# A nanobody against a Bradyrhizobium transcriptional repressor

An aspartate stood out at this site on a Bradyrhizobium transcriptional repressor, presenting its negative charge on a helix beside a hydrophobic isoleucine and phenylalanine.

Target sequence, possibly a single domain: MSDDELRNILIDFGIRPTRQRVSLIDLLLESERRPATIKSVVKHVQDNRRPISRATVRKSLRAFERSGLMSSCVAMGSRETCFTLNQLPANGSKADGR

Starting nanobody: QVQLQESGGGLVQAGGSLRLSCAVSGSTSNIISIGWYRQAPGKQREFVASIYRSGVTSYRDSVKGRFTISRDNAKNTVYLQMNSLKPEDTAVYYCNAFAVDLSGGPKKYNYWGQGTQVTVSS

Structure prediction before any mutation:
């Protein structure tokens, strides 16, 4: 997706579309891995050389959760909070046929 | 409180075209996106296409260039134009509406239609 399309998706969820949030959601759409912890997202950001601090990642994931763009969970066998994207086009497994 | 009614399915030869319709009624103000999913026998339901309230569209890779999702706001209807149909496109096609209600904290809702059969013969 283009940056303008990603910005519009954030706006559709009522999220202010800062450059760092657009960059973060772009990465999350490319990665279809679920669930994702803050630690794993920070590592993915670093591996892709995105200038997003751990603090910004945490704040952005919480904003995505509050808006309904993402949900939080507790990973199996872990005490860490995990996050998953809700009903996004790039996520075939979240297409949820149940 | 959202009702979805699909129509336009049927039998078509490979290479043919169909247009699916999804009429949307009820409490639509919280809807973020409307989309199409499909399920073939013995397989998991899979994403096909979606359109967001802003007009952003997204497609499953295998249908890009063949399928087009569009919206008529005056009729509260979303369309899936399916061209160059293949036997692999045979499935029940479901309309989905994704909504978020923020009035008491974020609550997410998925609404589903009853489905319409698309059969593509070789």
């Amino acid at each position: 997706m283009s940056d303008d399309e990603l910005r519009n998706i954030l706006i559709d969820f009522g999220i202010r579309p800062t450059r760092q949030r657009v960059s973060l959601i772009d990465l999350l759409l490319e990665s279809e891995r679920r669930p994702a912890t803050i630690k794993s997202v920070v590592k993915h950001v670093q591996d892709n050389r995105r200038p997003i601090s751990r603090a910004t990642v945490r704040k952005s994931l919480r904003a995505f959760e509050r808006s309904g763009l993402m949900s939080s969970c507790v990973a199996m066998g872990s005490r860490e909070t995990c996050f998953t994207l809700n009903q996004l086009p790039a996520n075939g497994s979240k297409a949820d046929g149940r | 409180q959202v009702q979805l009614q699909e129509s336009g399915g049927g039998l078509v030869q490979a290479g043919g075209s169909l247009r699916l319709s999804c009429a949307v009624s009820g409490s639509t103000s919280n809807i973020i996106s409307i989309g199409w999913y499909r399920q073939a026998p013995g397989k998991q339901r899979e994403f096909v296409a979606s359109i967001y309230r802003s007009g952003v569209t997204s497609y499953r890779d295998s249908v890009k260039g063949r399928f087009t999702i569009s919206r008529d706001n005056a009729k509260n209807t979303v369309y899936l134009q399916m061209n160059s149909l293949k036997p692999e496109d045979t499935a029940v096609y479901y309309c989905n509406a994704f909504a978020v209600d923020l009035s008491g904290g974020p609550k997410k809702y998925n609404y589903w239609g009853q489905g319409t059969q698309v059969t593509v013969s070789s």

Structures and binding outcomes alike came from a predictive model, and none was measured. Numbering runs sequentially along each chain.

Initially, the binder's Ile32 (CDR1) and Tyr52, Arg53, Ser54 and Val56 (CDR2) met the target helix bearing Ile9, Asp12 and Phe13. CDR3 reached target residues Arg66 to Gly68 and the loop around Gln87. Each mutant was made from the best binder so far, the baseline, and compared with it.

## 1. Asn110Thr

Asn110Thr ranked lower than the starting design. This CDR3 asparagine had hydrogen-bonded to target Gln87, and the mutant could not be placed reliably. Threonine's hydroxyl may have fallen short of where the amide reached.

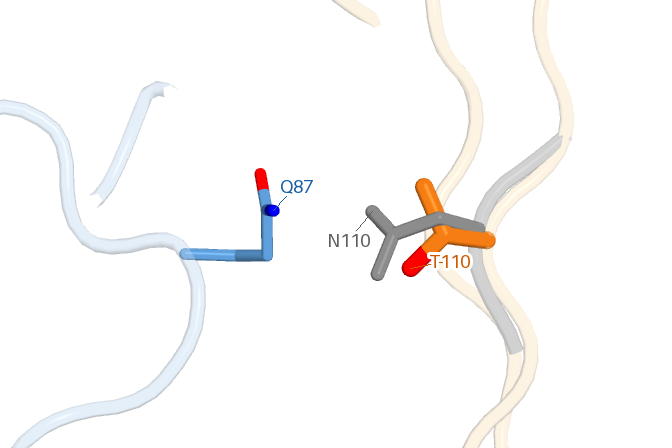
Asn110Thr overlaid on the baseline pose near Gln87, with the old side chain gray, the new one orange and target residues blue. These views use one predicted model apiece and draw its polar contacts as dashes; the discussion ignores those that don't recur across predictions.

## 2. Ile32Leu

Ile32Leu was expected to reduce affinity. Isoleucine had rested against target Asp12 and Phe13, whereas leucine left the pose uncertain. As the two are equal in size, the position of the branch probably mattered.

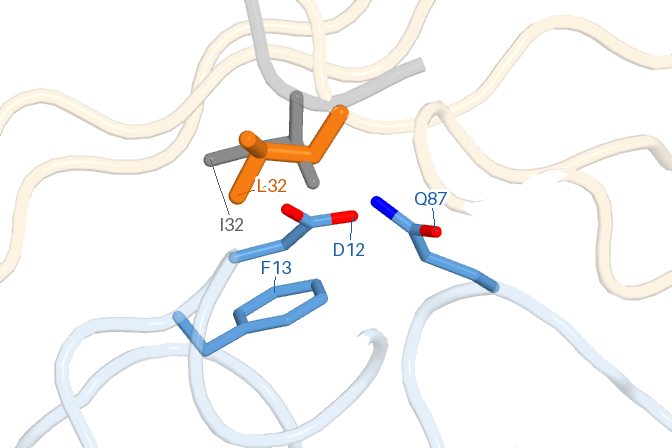
Ile32Leu with target Asp12, Phe13 and Gln87.

## 3. Tyr52Gln, Thr57Ser and Leu102Tyr

Together, Tyr52Gln, Thr57Ser and Leu102Tyr ranked far lower. Tyr52 had packed against target Ile9, Thr57 had grazed target Met1, and Leu102 had met target Ser67. No dependable pose emerged. Losing aromatic packing was a plausible cause, though no edit was isolated.

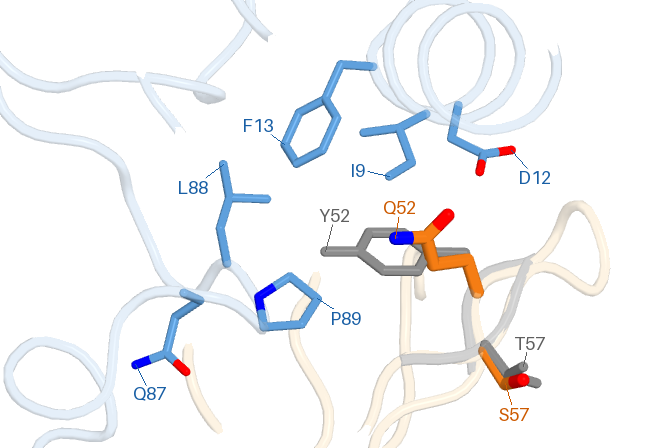
Tyr52Gln and Thr57Ser overlaid on the baseline pose near target Ile9, Phe13 and Gln87.

## 4. Tyr52Trp

Tyr52Trp was predicted to be very harmful. Tyrosine had covered target Ile9, but with tryptophan the binder's placement became doubtful. An aromatic ring alone was apparently insufficient: the indole may have been too bulky, or the hydroxyl missed.

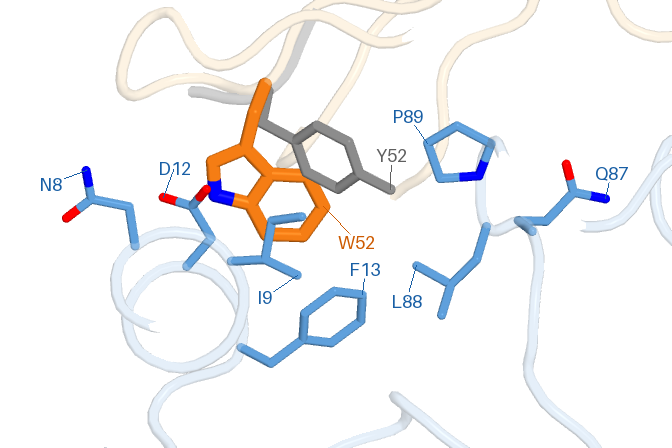
Tyr52Trp overlaid on the baseline pose near target Ile9, Gln87 and Leu88.

## 5. Ser54Glu

The Ser54Glu mutant ranked lower. Serine had hydrogen-bonded to target Asp12 through both backbone and side chain. Glutamate gave no trustworthy pose, plausibly because it replaced a small hydrogen-bond donor with a carboxylate that Asp12 would repel.

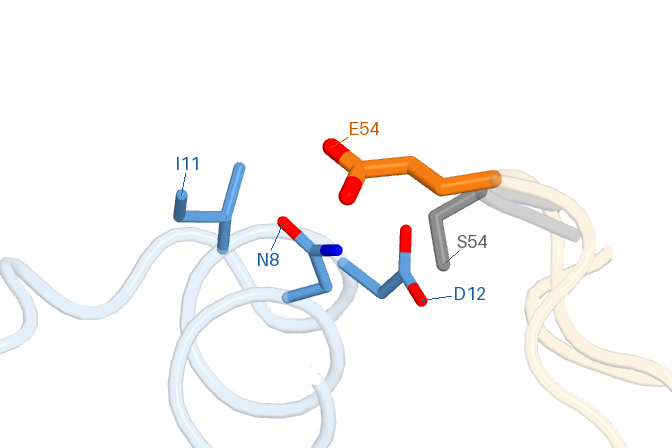
Ser54Glu overlaid on the baseline pose near target Asn8, Ile11 and Asp12.

## 6. Ser58Leu, Ala99Ser and Ser103Arg

Ser58Leu, Ala99Ser and Ser103Arg were jointly expected to enhance affinity greatly, and all entered the baseline. Serine at 58 had only brushed target Met1 and Pro89, while leucine packed against both. Positions 99 and 103 made no lasting contact before or after. Elsewhere, binder Arg53 gained a hydrogen bond to the target's Asp12 backbone, and binder Ser54 settled against target Asn8. Hydrophobic packing by Leu58 was the likeliest explanation, but the credit could not be divided.

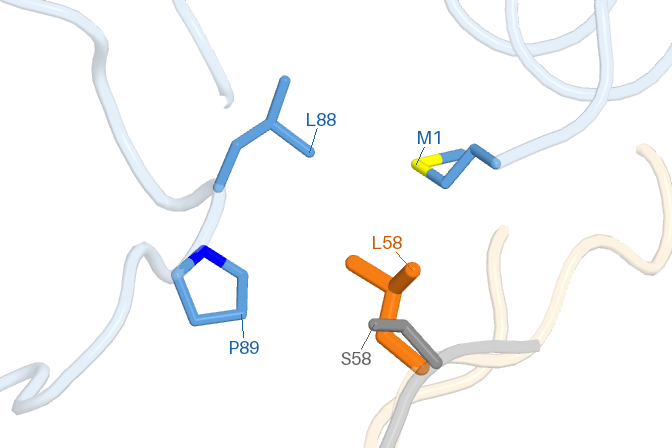
Ser58Leu with target Met1, Leu88 and Pro89.

## 7. Lys108Thr

Lys108Thr ranked higher and was carried forward. This CDR3 lysine had hydrogen-bonded to target Ser71 and leaned on Asn86; threonine instead sat against target Gly68. Binder Arg53 lost its bond to the target backbone. A compact residue may have fitted better beside glycine. Removing a positive charge might also have helped, since Lys108 had lain near target Lys94 in the starting design.

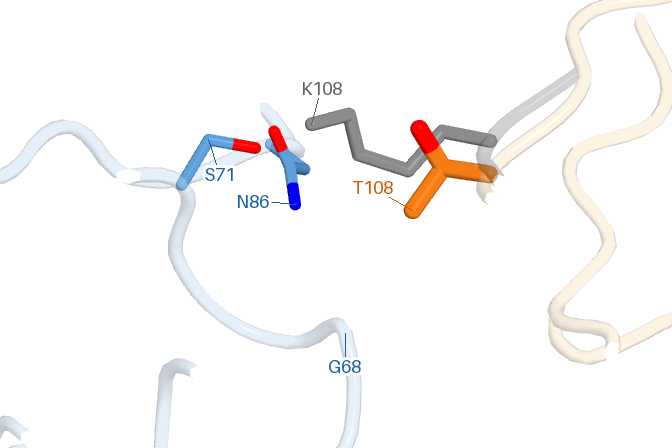
Lys108Thr with target Gly68, Ser71 and Asn86.

## 8. Val56Gly

A large reduction in affinity was expected from Val56Gly. Valine had packed against target Glu5 and Ile9, whereas glycine scarcely reached Glu5. Binder Arg53 regained its bond to the target's Asp12 backbone, but this apparently could not offset the lost packing and perhaps a floppier CDR2.

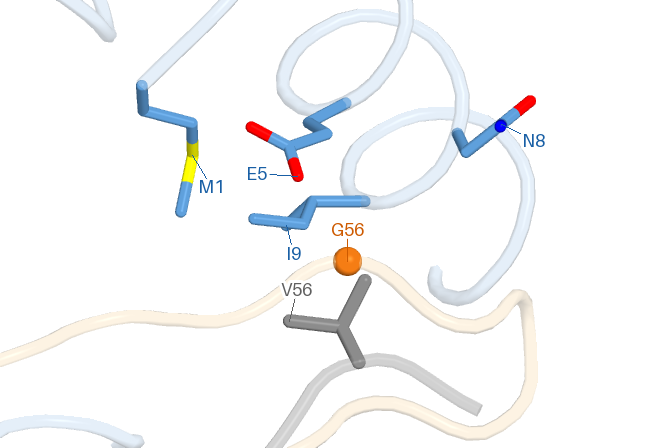
Val56Gly with target Met1, Glu5, Asn8 and Ile9.

## 9. Ser54Asp

Ser54Asp ranked far lower. Serine had touched target Asn8 and hydrogen-bonded to Asp12, and the mutant found no convincing placement. Both acidic replacements had now fared poorly, suggesting repulsion and a missing hydroxyl mattered more than length.

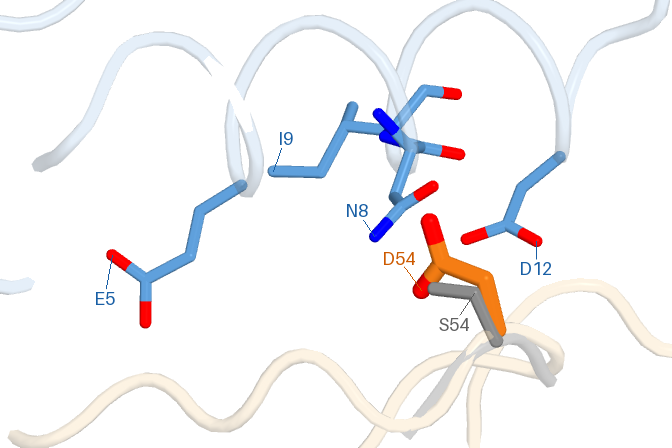
Ser54Asp overlaid on the baseline pose near target Glu5, Asn8 and Asp12.

## 10. Ile34Thr, Leu58Glu and Pro106Val

Combining Ile34Thr, Leu58Glu and Pro106Val was predicted to be very harmful. Leu58 had contacted target Met1 and Pro106 target Arg66, while Ile34 had no stable target partner. The new pose was unreliable. Charge beside methionine, a reshaped CDR3 or weakened internal packing could each have contributed.

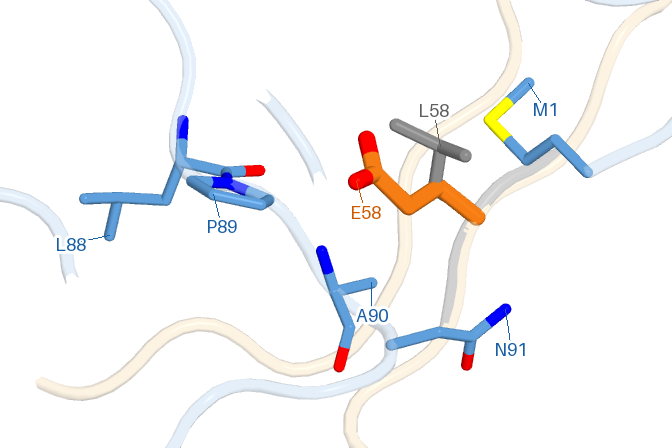
Leu58Glu overlaid on the baseline pose near target Met1, Leu88 and Pro89.

## 11. Ile32Asn

With Ile32Asn, the design ranked far lower. Isoleucine had packed against target Asp12 and Phe13; asparagine still touched Phe13 and hydrogen-bonded to the Asp12 backbone. The pose shifted, and binder Tyr37 bonded to the backbone of target Gln87. Taken with the leucine mutant, this suggested that isoleucine's particular nonpolar shape was worth more than added hydrogen bonds.

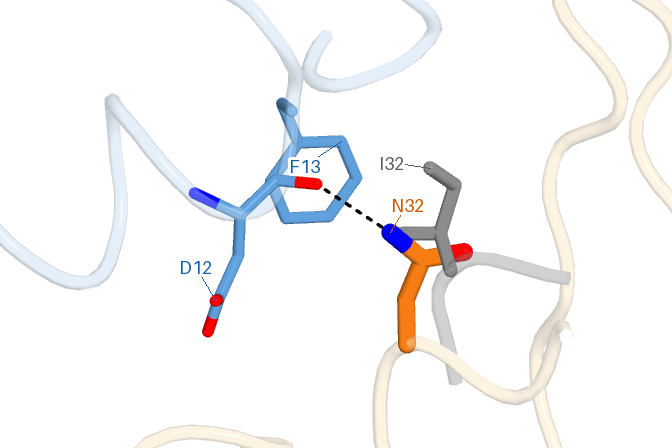
Ile32Asn with target Asp12 and Phe13.

## 12. Arg53Gly, Tyr59Arg and Phe98Leu

Arg53Gly, Tyr59Arg and Phe98Leu together were expected to reduce affinity sharply. Arg53 had lain against target Asp12, and Phe98 against target Phe13, Asn86 and Gln87; Tyr59 had no persistent contact. The complex could not be modelled confidently. Shrinking the contacting side chains probably cost packing, though the blame could not be assigned.

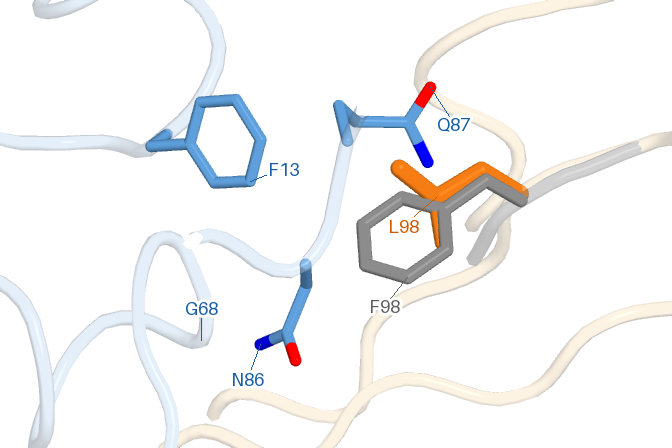
Phe98Leu overlaid on the baseline pose near target Phe13, Asn86 and Gln87.

## 13. Val56Lys, Phe98Tyr and Val100His

The mutant carrying Val56Lys, Phe98Tyr and Val100His ranked far lower. Val56 had met target Glu5 and Ile9, Phe98 the patch around target Phe13, and Val100 target Gly68. The pose became uncertain. Each edit put a larger, more polar group into a packed position, so any could have been responsible.

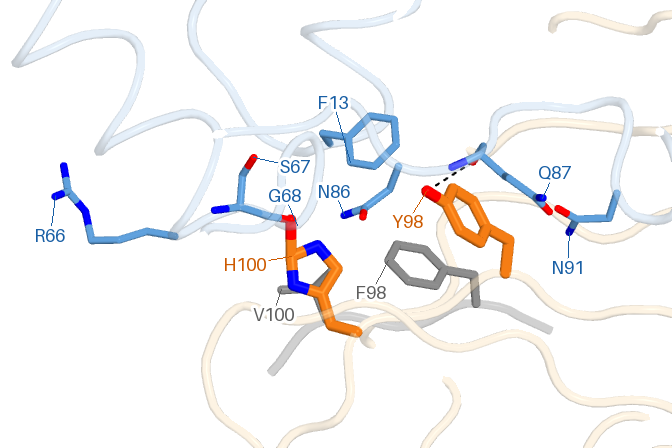
Phe98Tyr and Val100His with target Phe13, Gly68, Asn86 and Gln87.

## 14. Val56Lys

Alone, Val56Lys was predicted to be very harmful. Valine's packing against target Glu5 and Ile9 gave way to an ill-defined pose, although lysine might have paired with the glutamate. Alongside the glycine result, this implied a need for compact hydrophobic bulk. The effects of Phe98Tyr and Val100His remained unknown.

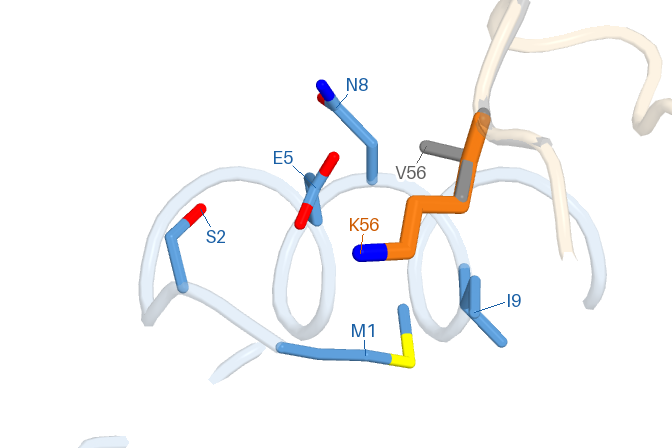
Val56Lys overlaid on the baseline pose near target Glu5, Asn8 and Ile9.

## 15. Arg53Val

Arg53Val ranked lower. Both side chains packed against target Asp12, so the contacts did not explain the difference. Losing a positive charge near the aspartate was one possibility.

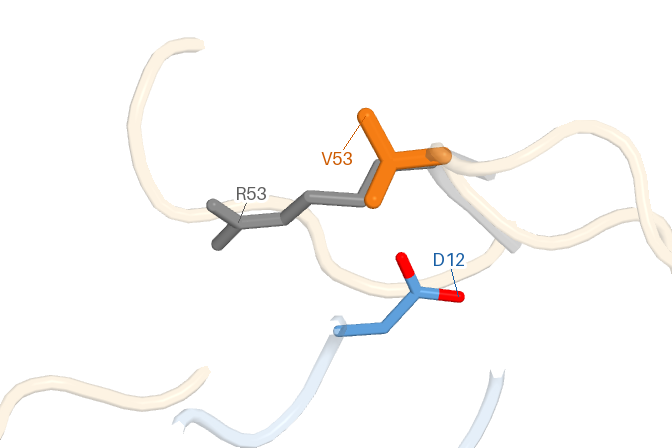
Arg53Val with target Asp12.

## 16. Arg53Lys

Arg53Lys was predicted to be helpful and joined the baseline. Lysine kept arginine's packing against target Asp12 and added a hydrogen bond to its backbone. Binder Tyr52 gained hydrogen bonds to target Gln87 and the Leu88 backbone, while binder Leu58 reached Leu88. Unlike valine, lysine preserved the charge, and its smaller tip may have let CDR2 settle better than arginine's did.

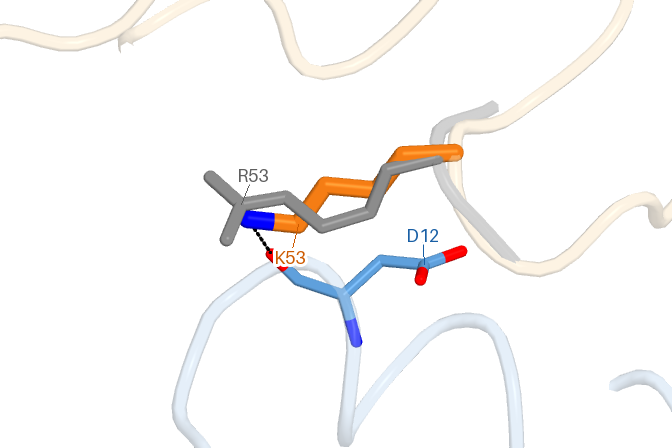
Arg53Lys with target Asp12.

## 17. Ser33Gly, Ser54Asp and Leu102Asp

Ser33Gly, Ser54Asp and Leu102Asp ranked far lower as a set. Ser33 had hydrogen-bonded to target Gln87 and Ser54 to target Asp12, while Leu102 had rested on target Ser67. No reliable arrangement was found. Ser54Asp, very unfavorable alone in an earlier baseline, may have sufficed.

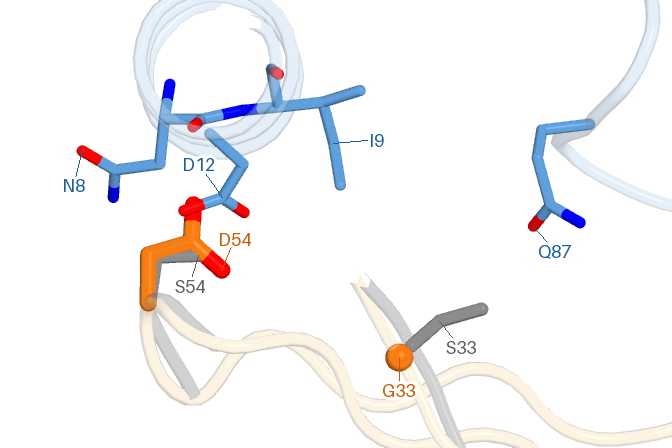
Ser54Asp and Ser33Gly overlaid on the baseline pose near target Asn8, Asp12 and Gln87.

## What the predictions favored

The best design was mutant 16, which ranked far higher than the start and carried Arg53Lys, Ser58Leu, Ala99Ser, Ser103Arg and Lys108Thr.

Final sequence: QVQLQESGGGLVQAGGSLRLSCAVSGSTSNIISIGWYRQAPGKQREFVASIYKSGVTLYRDSVKGRFTISRDNAKNTVYLQMNSLKPEDTAVYYCNAFSVDLRGGPKTYNYWGQGTQVTVSS

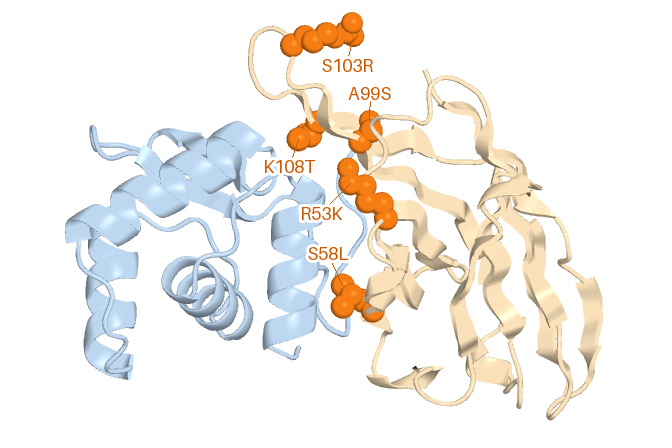
The final complex, with the target pale blue, the binder pale orange and side chains differing from the start as orange spheres.

Around target Asp12, the predictions favored a small hydrogen-bond donor at binder position 54 and a positive residue at 53, preferably lysine. Nearby they favored closely fitting hydrophobic residues: Ile32 against target Phe13, Val56 against target Ile9, and probably Leu58 against target Met1 and Leu88. Binder Tyr52 linked the target's helix and loop through packing and hydrogen bonds.

In CDR3, compact threonine was preferred to lysine at 108. Phe98, Val100, Leu102 and Pro106 supplied packing but were never edited alone. The framework's modelled contacts with the target loop from Asn91 to Ala95 went untested.

The predictions argued against acids at 54, glycine or lysine at 56, tryptophan at 52, valine at 53, leucine or asparagine at 32, and threonine in place of Asn110.